Biochemist: The target is pyruvoyl-dependent arginine decarboxylase: MSWTTPKRAFIGAATAEGGTKLNAFDNALLKLGIGNVNLVKLSSVIPAHIEWMEKVHDVPIGMLLPTVYAHIESDEPGMTISAALGVGISKNNEGGLIYEYSGYCTKEEAEEMVRKMVEEGFRQRGWELGEFKVASAEITVKDKPAAAIAVVVMFPY

The starting minibinder is: SDEEREAAIINVRNAIRQLLRLYKKALKDGKLSDEEKRKAFKKFVRRVKRIIRKAARDNGIDVADLIEAL

The predicted pose of the binder on its target:
């Protein structure tokens, strides 16, 4: 497998229910257009001059898809779960940082966590934050297993 | 890693706080009998134990160590 620097990216979040926690996770991926691929987990850096997509377009079944993601599943009735992705892009657009969070919290709490992580990451590097992007999702478990996922998907083309 | 362990502990604390809120909300019905109050408490305890056991399993943390950290 040959990997090149990503050219385009998508940020999004979704929730779903399912017959099992794994099915709920799978259903959330389907809502984002990435349920028929193999996710390859990436860490936390985004290259300069990334082109942001509005949605994931027609990806082949079984594609290896580089993705930063947070997820959480629960079947405990009444519990609220959330996932968030935060992306900071440097003011001169020379690159950026991606941070993820998931937990037993509201999506506002998850968003605050990723914003703090981005700010700290920029401070540690001496970078000036130019743009901040966020996606988050929240679900409260009812009578079925539930999942929350947030992603940044990256494409080398 | 130590960072992953700390994140797991924080997440368990947050889950327990949510369970505590649910328990307290159930008790605010001023018409509960003593037996109903006892059942609500037992339910709360069972759910806390389930959360702790799951977190210990999912993160490879000894249950006693996790309880001590909470």
């Amino acid at each position: 497998m040959s990997w090149t620097t990503p050219k385009r990216a998508f940020i999004g979040a979704a929730t779903a229910e399912g017959g099992t926690k794994l099915n709920a996770f799978d259903n959330a991926l389907l809502k984002l257009g990435i349920g028929n691929v193999n996710l390859v987990k990436l860490s936390s850096v985004i290259p300069a001059h990334i082109e942001w997509m509005e949605k994931v377009h027609d990806v082949p079944i079984g594609m290896l898809l580089p993705t930063v993601y947070a997820h959480i599943e629960s079947d405990e009735p009444g519990m609220t779960i959330s996932a968030a992705l935060g992306v900071g892009i440097s003011k001169n657009n020379e690159g950026g940082l991606i941070y993820e969070y998931s937990g037993y919290c509201t999506k506002e709490e998850a968003e605050e966590m990723v914003r703090k992580m981005v700010e700290e990451g920029f401070r540690q590097r001496g970078w000036e934050l130019g743009e901040f992007k966020v996606a988050s999702a929240e679900i409260t478990v009812k009578d079925k297993p539930a999942a929350a996922i947030a992603v940044v998907v990256m494409f080398p083309y | 890693s130590d960072e992953e362990r700390e994140a797991a502990i924080i997440n368990v604390r947050n889950a327990i706080r949510q369970l505590l809120r649910l328990y307290k909300k159930a008790l605010k019905d001023g018409k509960l009998s003593d037996e109903e109050k006892r059942k609500a408490f037992k339910k709360f305890v069972r759910r806390v134990k389930r959360i702790i056991r799951k977190a210990a399993r999912d993160n490879g943390i000894d249950v006693a160590d996790l309880i001590e950290a909470l």

Structural biologist: Every structure and outcome here is a computed prediction, with no binding measurements behind it.

Biochemist: The first step is K24E, at a binder helix 1 position with no stable target contact. Does it impair binding?

Structural biologist: No; predicted binding is left intact. The glutamate finds no partner either, which probably explains why the charge reversal matters so little. K24 stays.

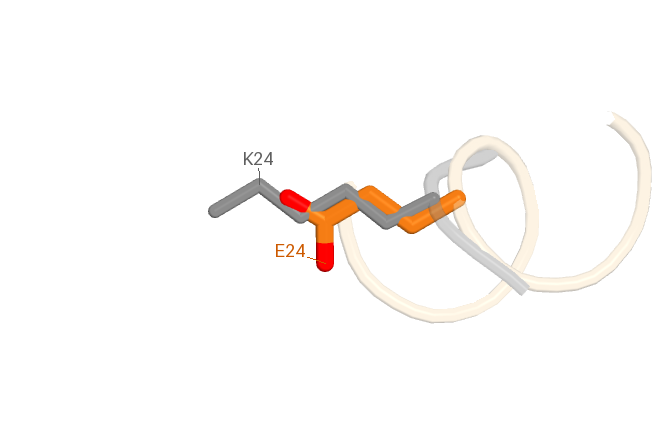
K24E, with the old side chain gray and the new one orange; target residues, blue in these close-ups, are too distant to appear. These views use one predicted model apiece and draw its polar contacts as dashes; the description keeps to bonds found in a majority of the models.

Biochemist: Binder L22, on helix 1, rests against target G78. Does L22Y help or hurt?

Structural biologist: It hurts predicted binding badly, and the binder can no longer be placed reliably. Packing against glycine means lying close to the backbone, where a tyrosine ring may not fit. L22 stays.

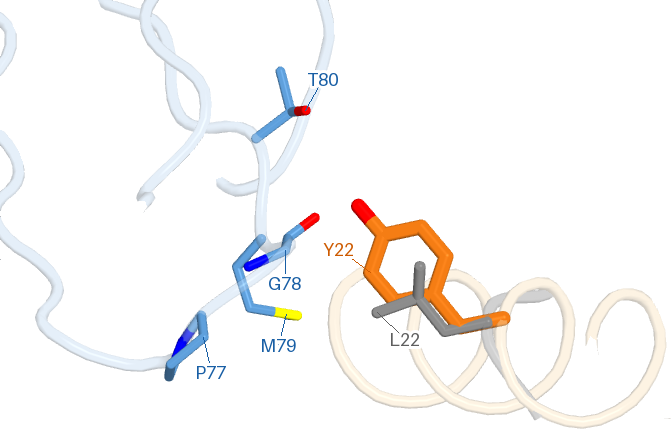
L22Y overlaid on the earlier pose, beside target P77, G78, M79 and T80.

Biochemist: Binder L19, a turn away, touches target M79. What is the impact of L19F on binding strength?

Structural biologist: Predicted strength is essentially unaffected. Phenylalanine also meets M79, suggesting that either hydrophobic side chain suits the flexible methionine. The working design keeps L19.

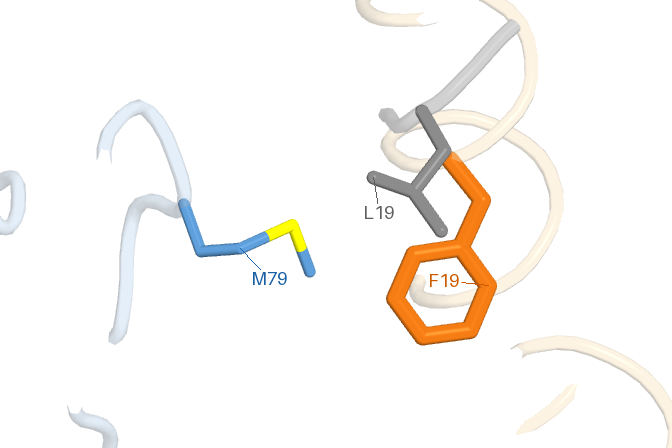
L19F beside target M79.

Biochemist: Binder N14, on helix 1, only grazes target Y101 and Y104. Does N14I impair binding?

Structural biologist: Yes, predicted binding is severely impaired. Isoleucine contacts target C105 and binder I10 reaches target M113, while binder R50 loses its salt bridge to target D75. These contacts don't explain so large a drop, though a branched, nonpolar residue may fit poorly here. N14 stays.

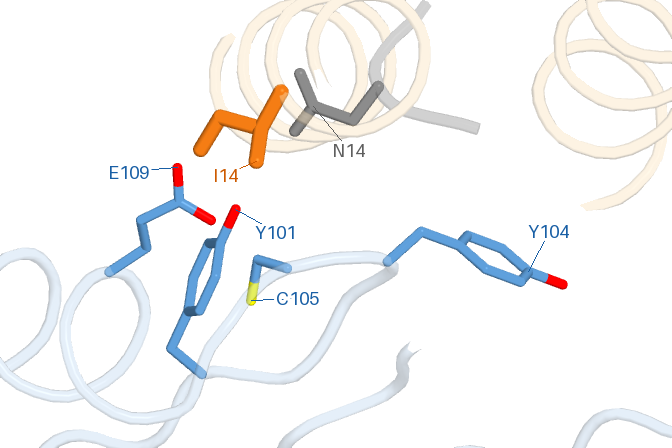
N14I among target Y101, Y104, C105 and E109.

Biochemist: Back at binder L19, against target M79, does L19R help or hurt?

Structural biologist: It hurts, in the prediction. Arginine still touches M79 and forms a salt bridge with target E76, but binder R47 and R50 lose their links to target P77 and D75. L19F loses those too without penalty, so the likelier cost is a charge in a hydrophobic contact. L19 stays.

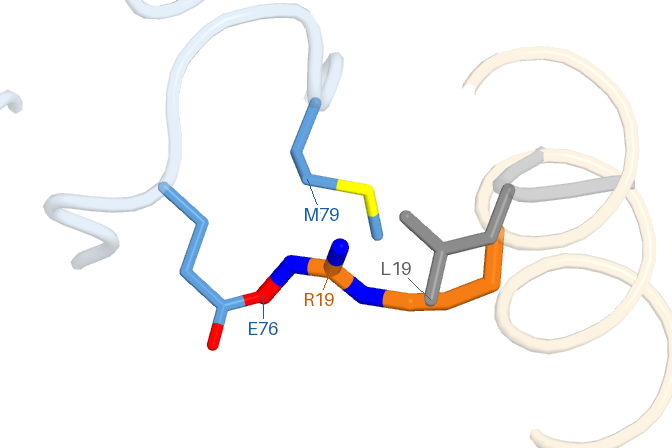
L19R with target E76 and M79.

Biochemist: Binder A15, on helix 1, lies against target Y104. How does A15L affect binding strength?

Structural biologist: Computed strength is about the same. Leucine reaches target M79 as well as Y104, but binder R50 loses its salt bridges to target D75 and E76. Gains and losses may cancel, and A15 stays.

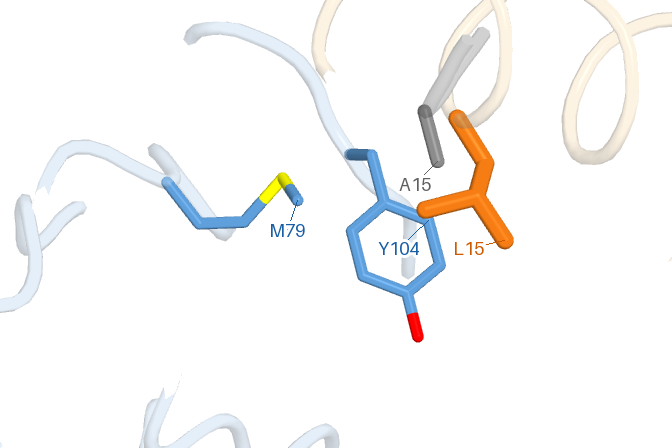
A15L with target M79 and Y104.

Biochemist: On helix 2, binder R47 forms a salt bridge with target E76 and a hydrogen bond to the backbone of target P77. Does R47Q impair binding?

Structural biologist: No; binding is predicted to hold. Glutamine hydrogen-bonds to E76, so a positive charge here seems dispensable. The substitution is not carried forward.

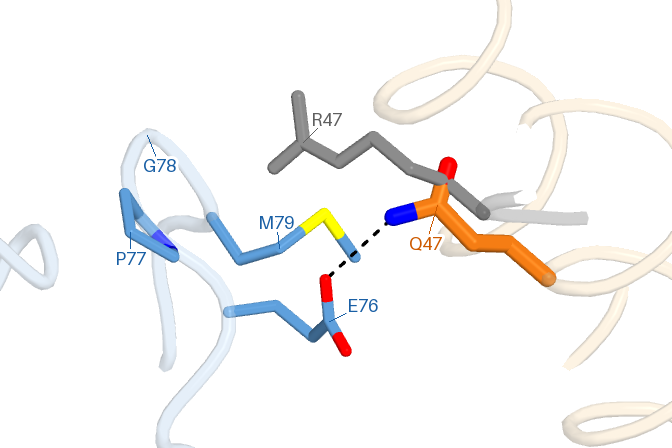
R47Q near target E76, P77, G78 and M79.

Biochemist: Returning to binder N14, which brushes target Y101 and Y104, does N14S help or hurt?

Structural biologist: Neither, as modelled. Serine hydrogen-bonds to the backbone of Y104. Set beside the isoleucine result, that suggests a preference for small polar side chains. N14 remains.

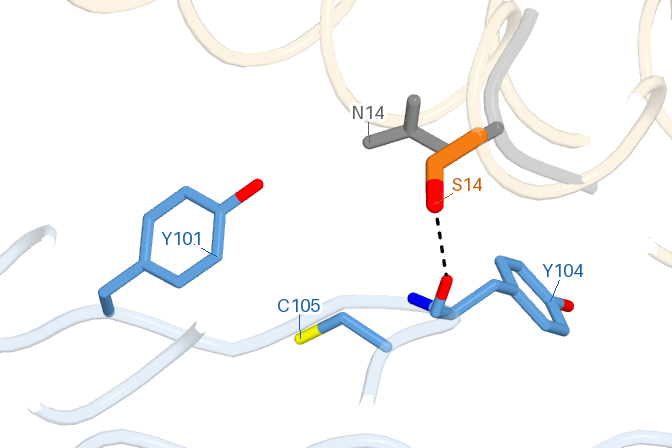
N14S with target Y101, Y104 and C105.

Biochemist: Binder K54, on helix 2, sits close to target K21. What does K54E do to binding strength?

Structural biologist: Predicted strength increases. Glutamate forms a salt bridge with K21, and binder R47 settles against target E76. Relieving the repulsion between lysines probably outweighs bringing a negative charge near target D75. K54E enters the working design.

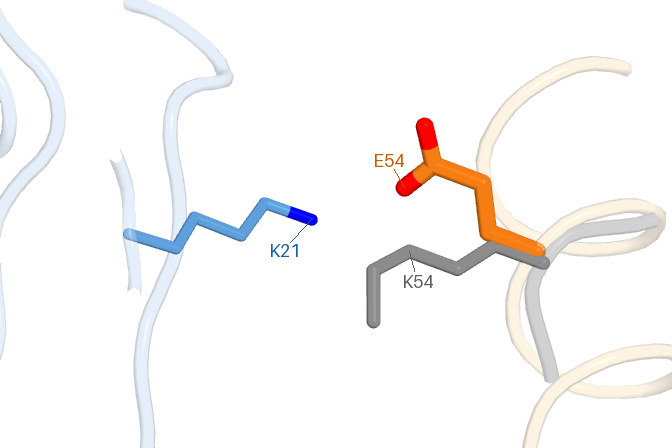
K54E beside target K21.

Biochemist: Binder R47 now leans on target E76, pairs with its charge and bonds to the backbone of target P77. Does R47L impair binding?

Structural biologist: No; modelled binding is preserved. Leucine still lies against E76, and binder K43 takes over the salt bridge, perhaps compensating. Binder E54 also loses its bridge to target K21, hinting that removing the lysine matters more than that pairing. R47 stays.

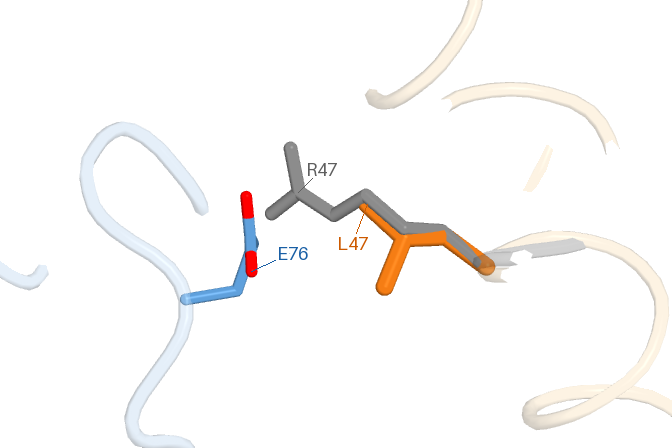
R47L beside target E76, with the earlier binder overlaid on the new pose.

Biochemist: The next step combines N11V, A15F, Q18F and R47W. Binder N11 hydrogen-bonds to the backbone of target Y104, which binder A15 also touches. Binder Q18 contacts target M79, T80 and Y104, bonding to the backbones of the latter two, and binder R47 holds target E76 and P77. Does the set help or hurt?

Structural biologist: It hurts predicted binding greatly, leaving no trustworthy placement. Lost backbone hydrogen bonds and crowding by three aromatic side chains are both plausible causes, but no single substitution can be blamed. None is kept.

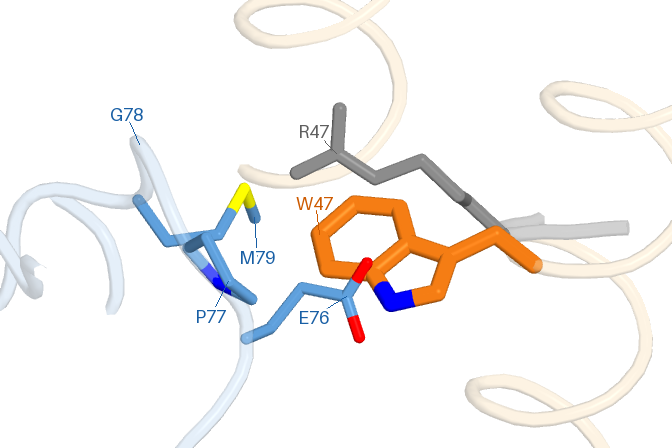
R47W from the combined variant, overlaid on the earlier pose near target E76, P77, G78 and M79.

Biochemist: Now take Q18I, L19Y, L22R and I51V. Binder Q18 spans target M79, T80 and Y104, binder L19 and L22 meet target M79 and G78 respectively, and binder I51, on helix 2, skims Y104. What is their impact on binding strength?

Structural biologist: Predicted strength falls sharply, and no convincing complex emerges. Disrupting several neighboring contacts along one target strand may be responsible, though the effects can't be separated. The working design is unchanged.

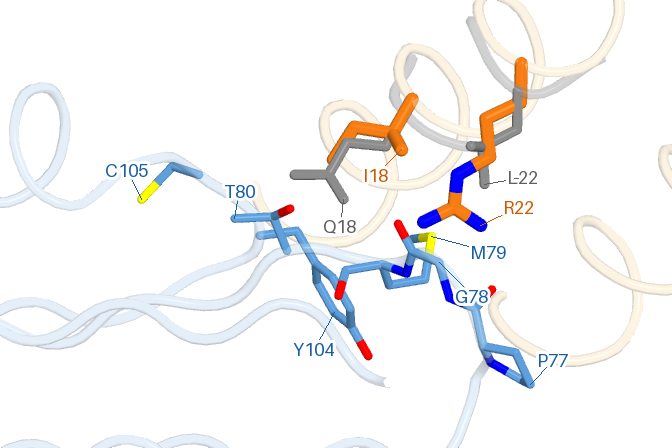
Q18I and L22R overlaid on the earlier pose, with target P77 through T80, Y104 and C105.

Biochemist: Binder L20, on helix 1, makes no lasting target contact. Does L20Y impair binding?

Structural biologist: No; expected binding is much the same. Tyrosine doesn't engage the target either, presumably because the position lies outside the interface. L20 stays.

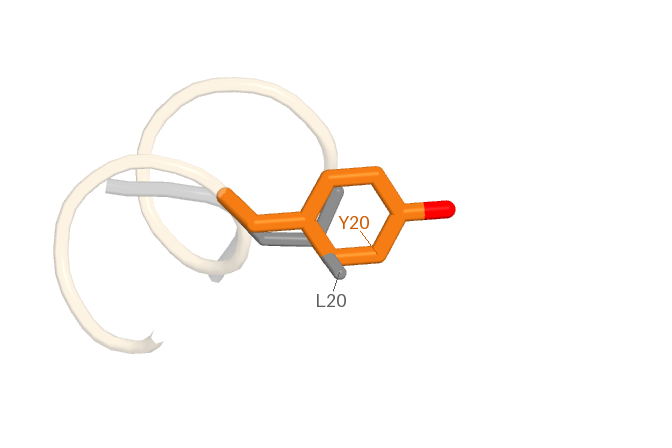
L20Y, with no target residue near enough to show.

Biochemist: Binder A7, early in helix 1, also lacks a consistent target partner. Does A7L help or hurt?

Structural biologist: It helps, by the prediction. Leucine reaches M117 on a target helix, and binder I51 closes against target Y104. The longer side chain probably covers hydrophobic surface that alanine cannot reach. A7L joins K54E in the working design.

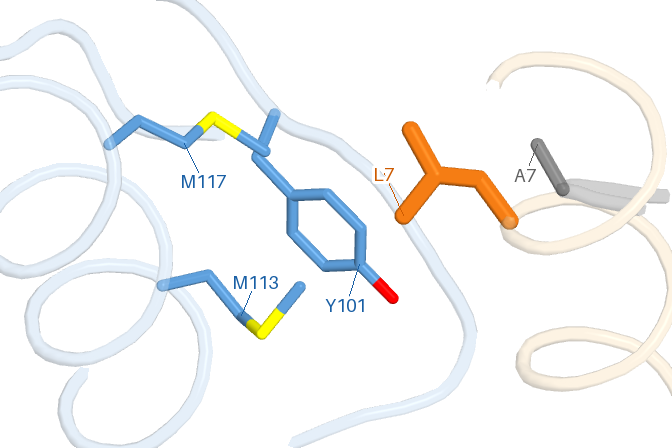
A7L with target Y101, M113 and M117.

Biochemist: Next come I10Y, R21K, I51R and D65E together. Binder I10 lightly touches target Y101, and binder I51 rests on target Y104. Binder R21, on helix 1, and D65, on helix 3, have no regular target contacts. What happens to binding strength?

Structural biologist: Computed strength increases. Binder Y10 lies against target Y101 and M113. Binder R51 contacts target E76 and Y104, making a salt bridge to the first and a hydrogen bond to the second, while binder R47 gives up its E76 bridge. Binder K21 and E65 stay unengaged, so Y10 and R51 are the likelier contributors, though neither is tested alone. All four are carried forward.

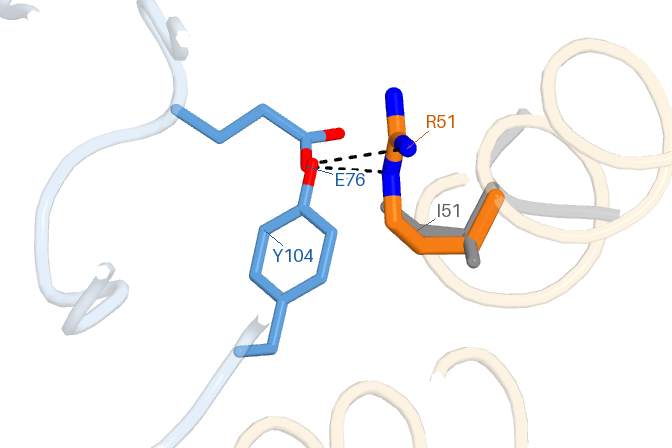
I51R with target E76 and Y104.

Biochemist: Binder A15 still sits against target Y104. Does A15W impair binding?

Structural biologist: Yes, modelled binding is impaired. Tryptophan touches target E76, M79 and Y104 and hydrogen-bonds to E76, but binder N11 loses contact with target G103, and binder R47 its bond to target P77. Leucine is tolerated in the starting design, so this larger ring may exceed the available room. A15 stays.

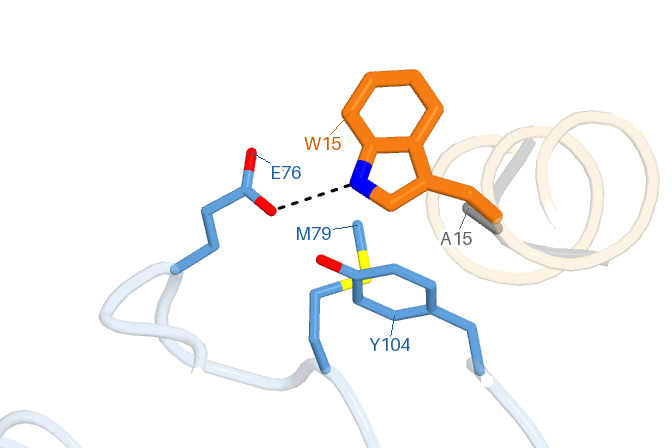
A15W among target E76, M79 and Y104.

Biochemist: Binder Q18 contacts target M79, T80 and Y104, with hydrogen bonds to the T80 and Y104 backbones. Does Q18I alone help or hurt?

Structural biologist: It hurts predicted binding. Isoleucine keeps touching M79 and Y104, but its side chain cannot hydrogen-bond. The glutamine amide probably matters because it ties the binder to two target strands at once. Q18 stays.

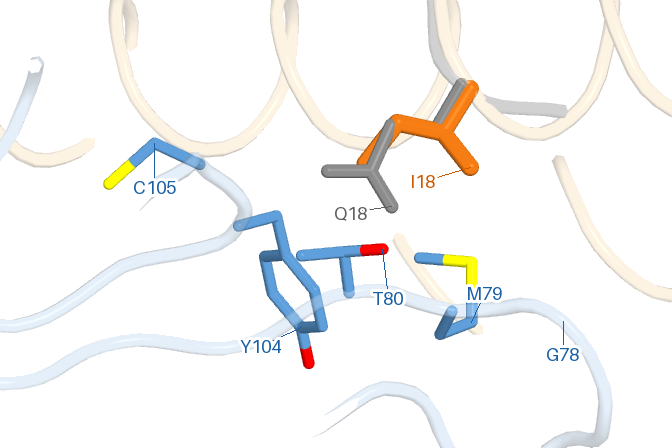
Q18I with target G78, M79, T80, Y104 and C105.

Biochemist: Which design is best overall?

Structural biologist: The one carrying A7L, I10Y, R21K, I51R, K54E and D65E. It is predicted to bind far better than the start, with a confidently modelled interface: SDEERELAIYNVRNAIRQLLKLYKKALKDGKLSDEEKRKAFKKFVRRVKRRIREAARDNGIDVAELIEAL

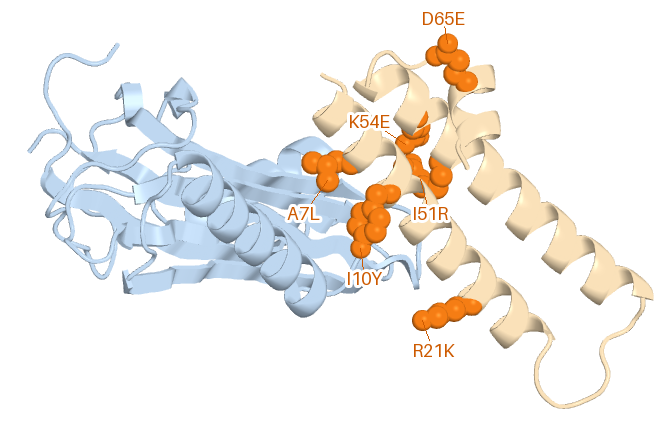
The final complex, with the target pale blue, the binder pale orange and side chains that differ from the start as orange spheres.

Biochemist: So what does this target want from a binder?

Structural biologist: The predictions favor a helix anchored to the target's strands by backbone hydrogen bonds, from binder Q18 to target T80 and Y104 and from binder N11 to target Y104. Around those amides, they favor alanine or at most a moderate side chain at binder position 15, a hydrophobic residue at 19 against target M79, and leucine at 22 against target G78. Leucine at 7, and probably tyrosine at 10, usefully extend the interface over target Y101, M113 and M117.

On helix 2, the favored design sets arginines at 50 and 51 against the target's acidic D75 and E76 loop, and has glutamate at 54, where lysine would face target K21. Binder position 47 accepts glutamine or leucine. The predictions argue against isoleucine at binder positions 14 and 18, tryptophan at 15, arginine at 19 and tyrosine at 22, even where the new side chain adds contacts.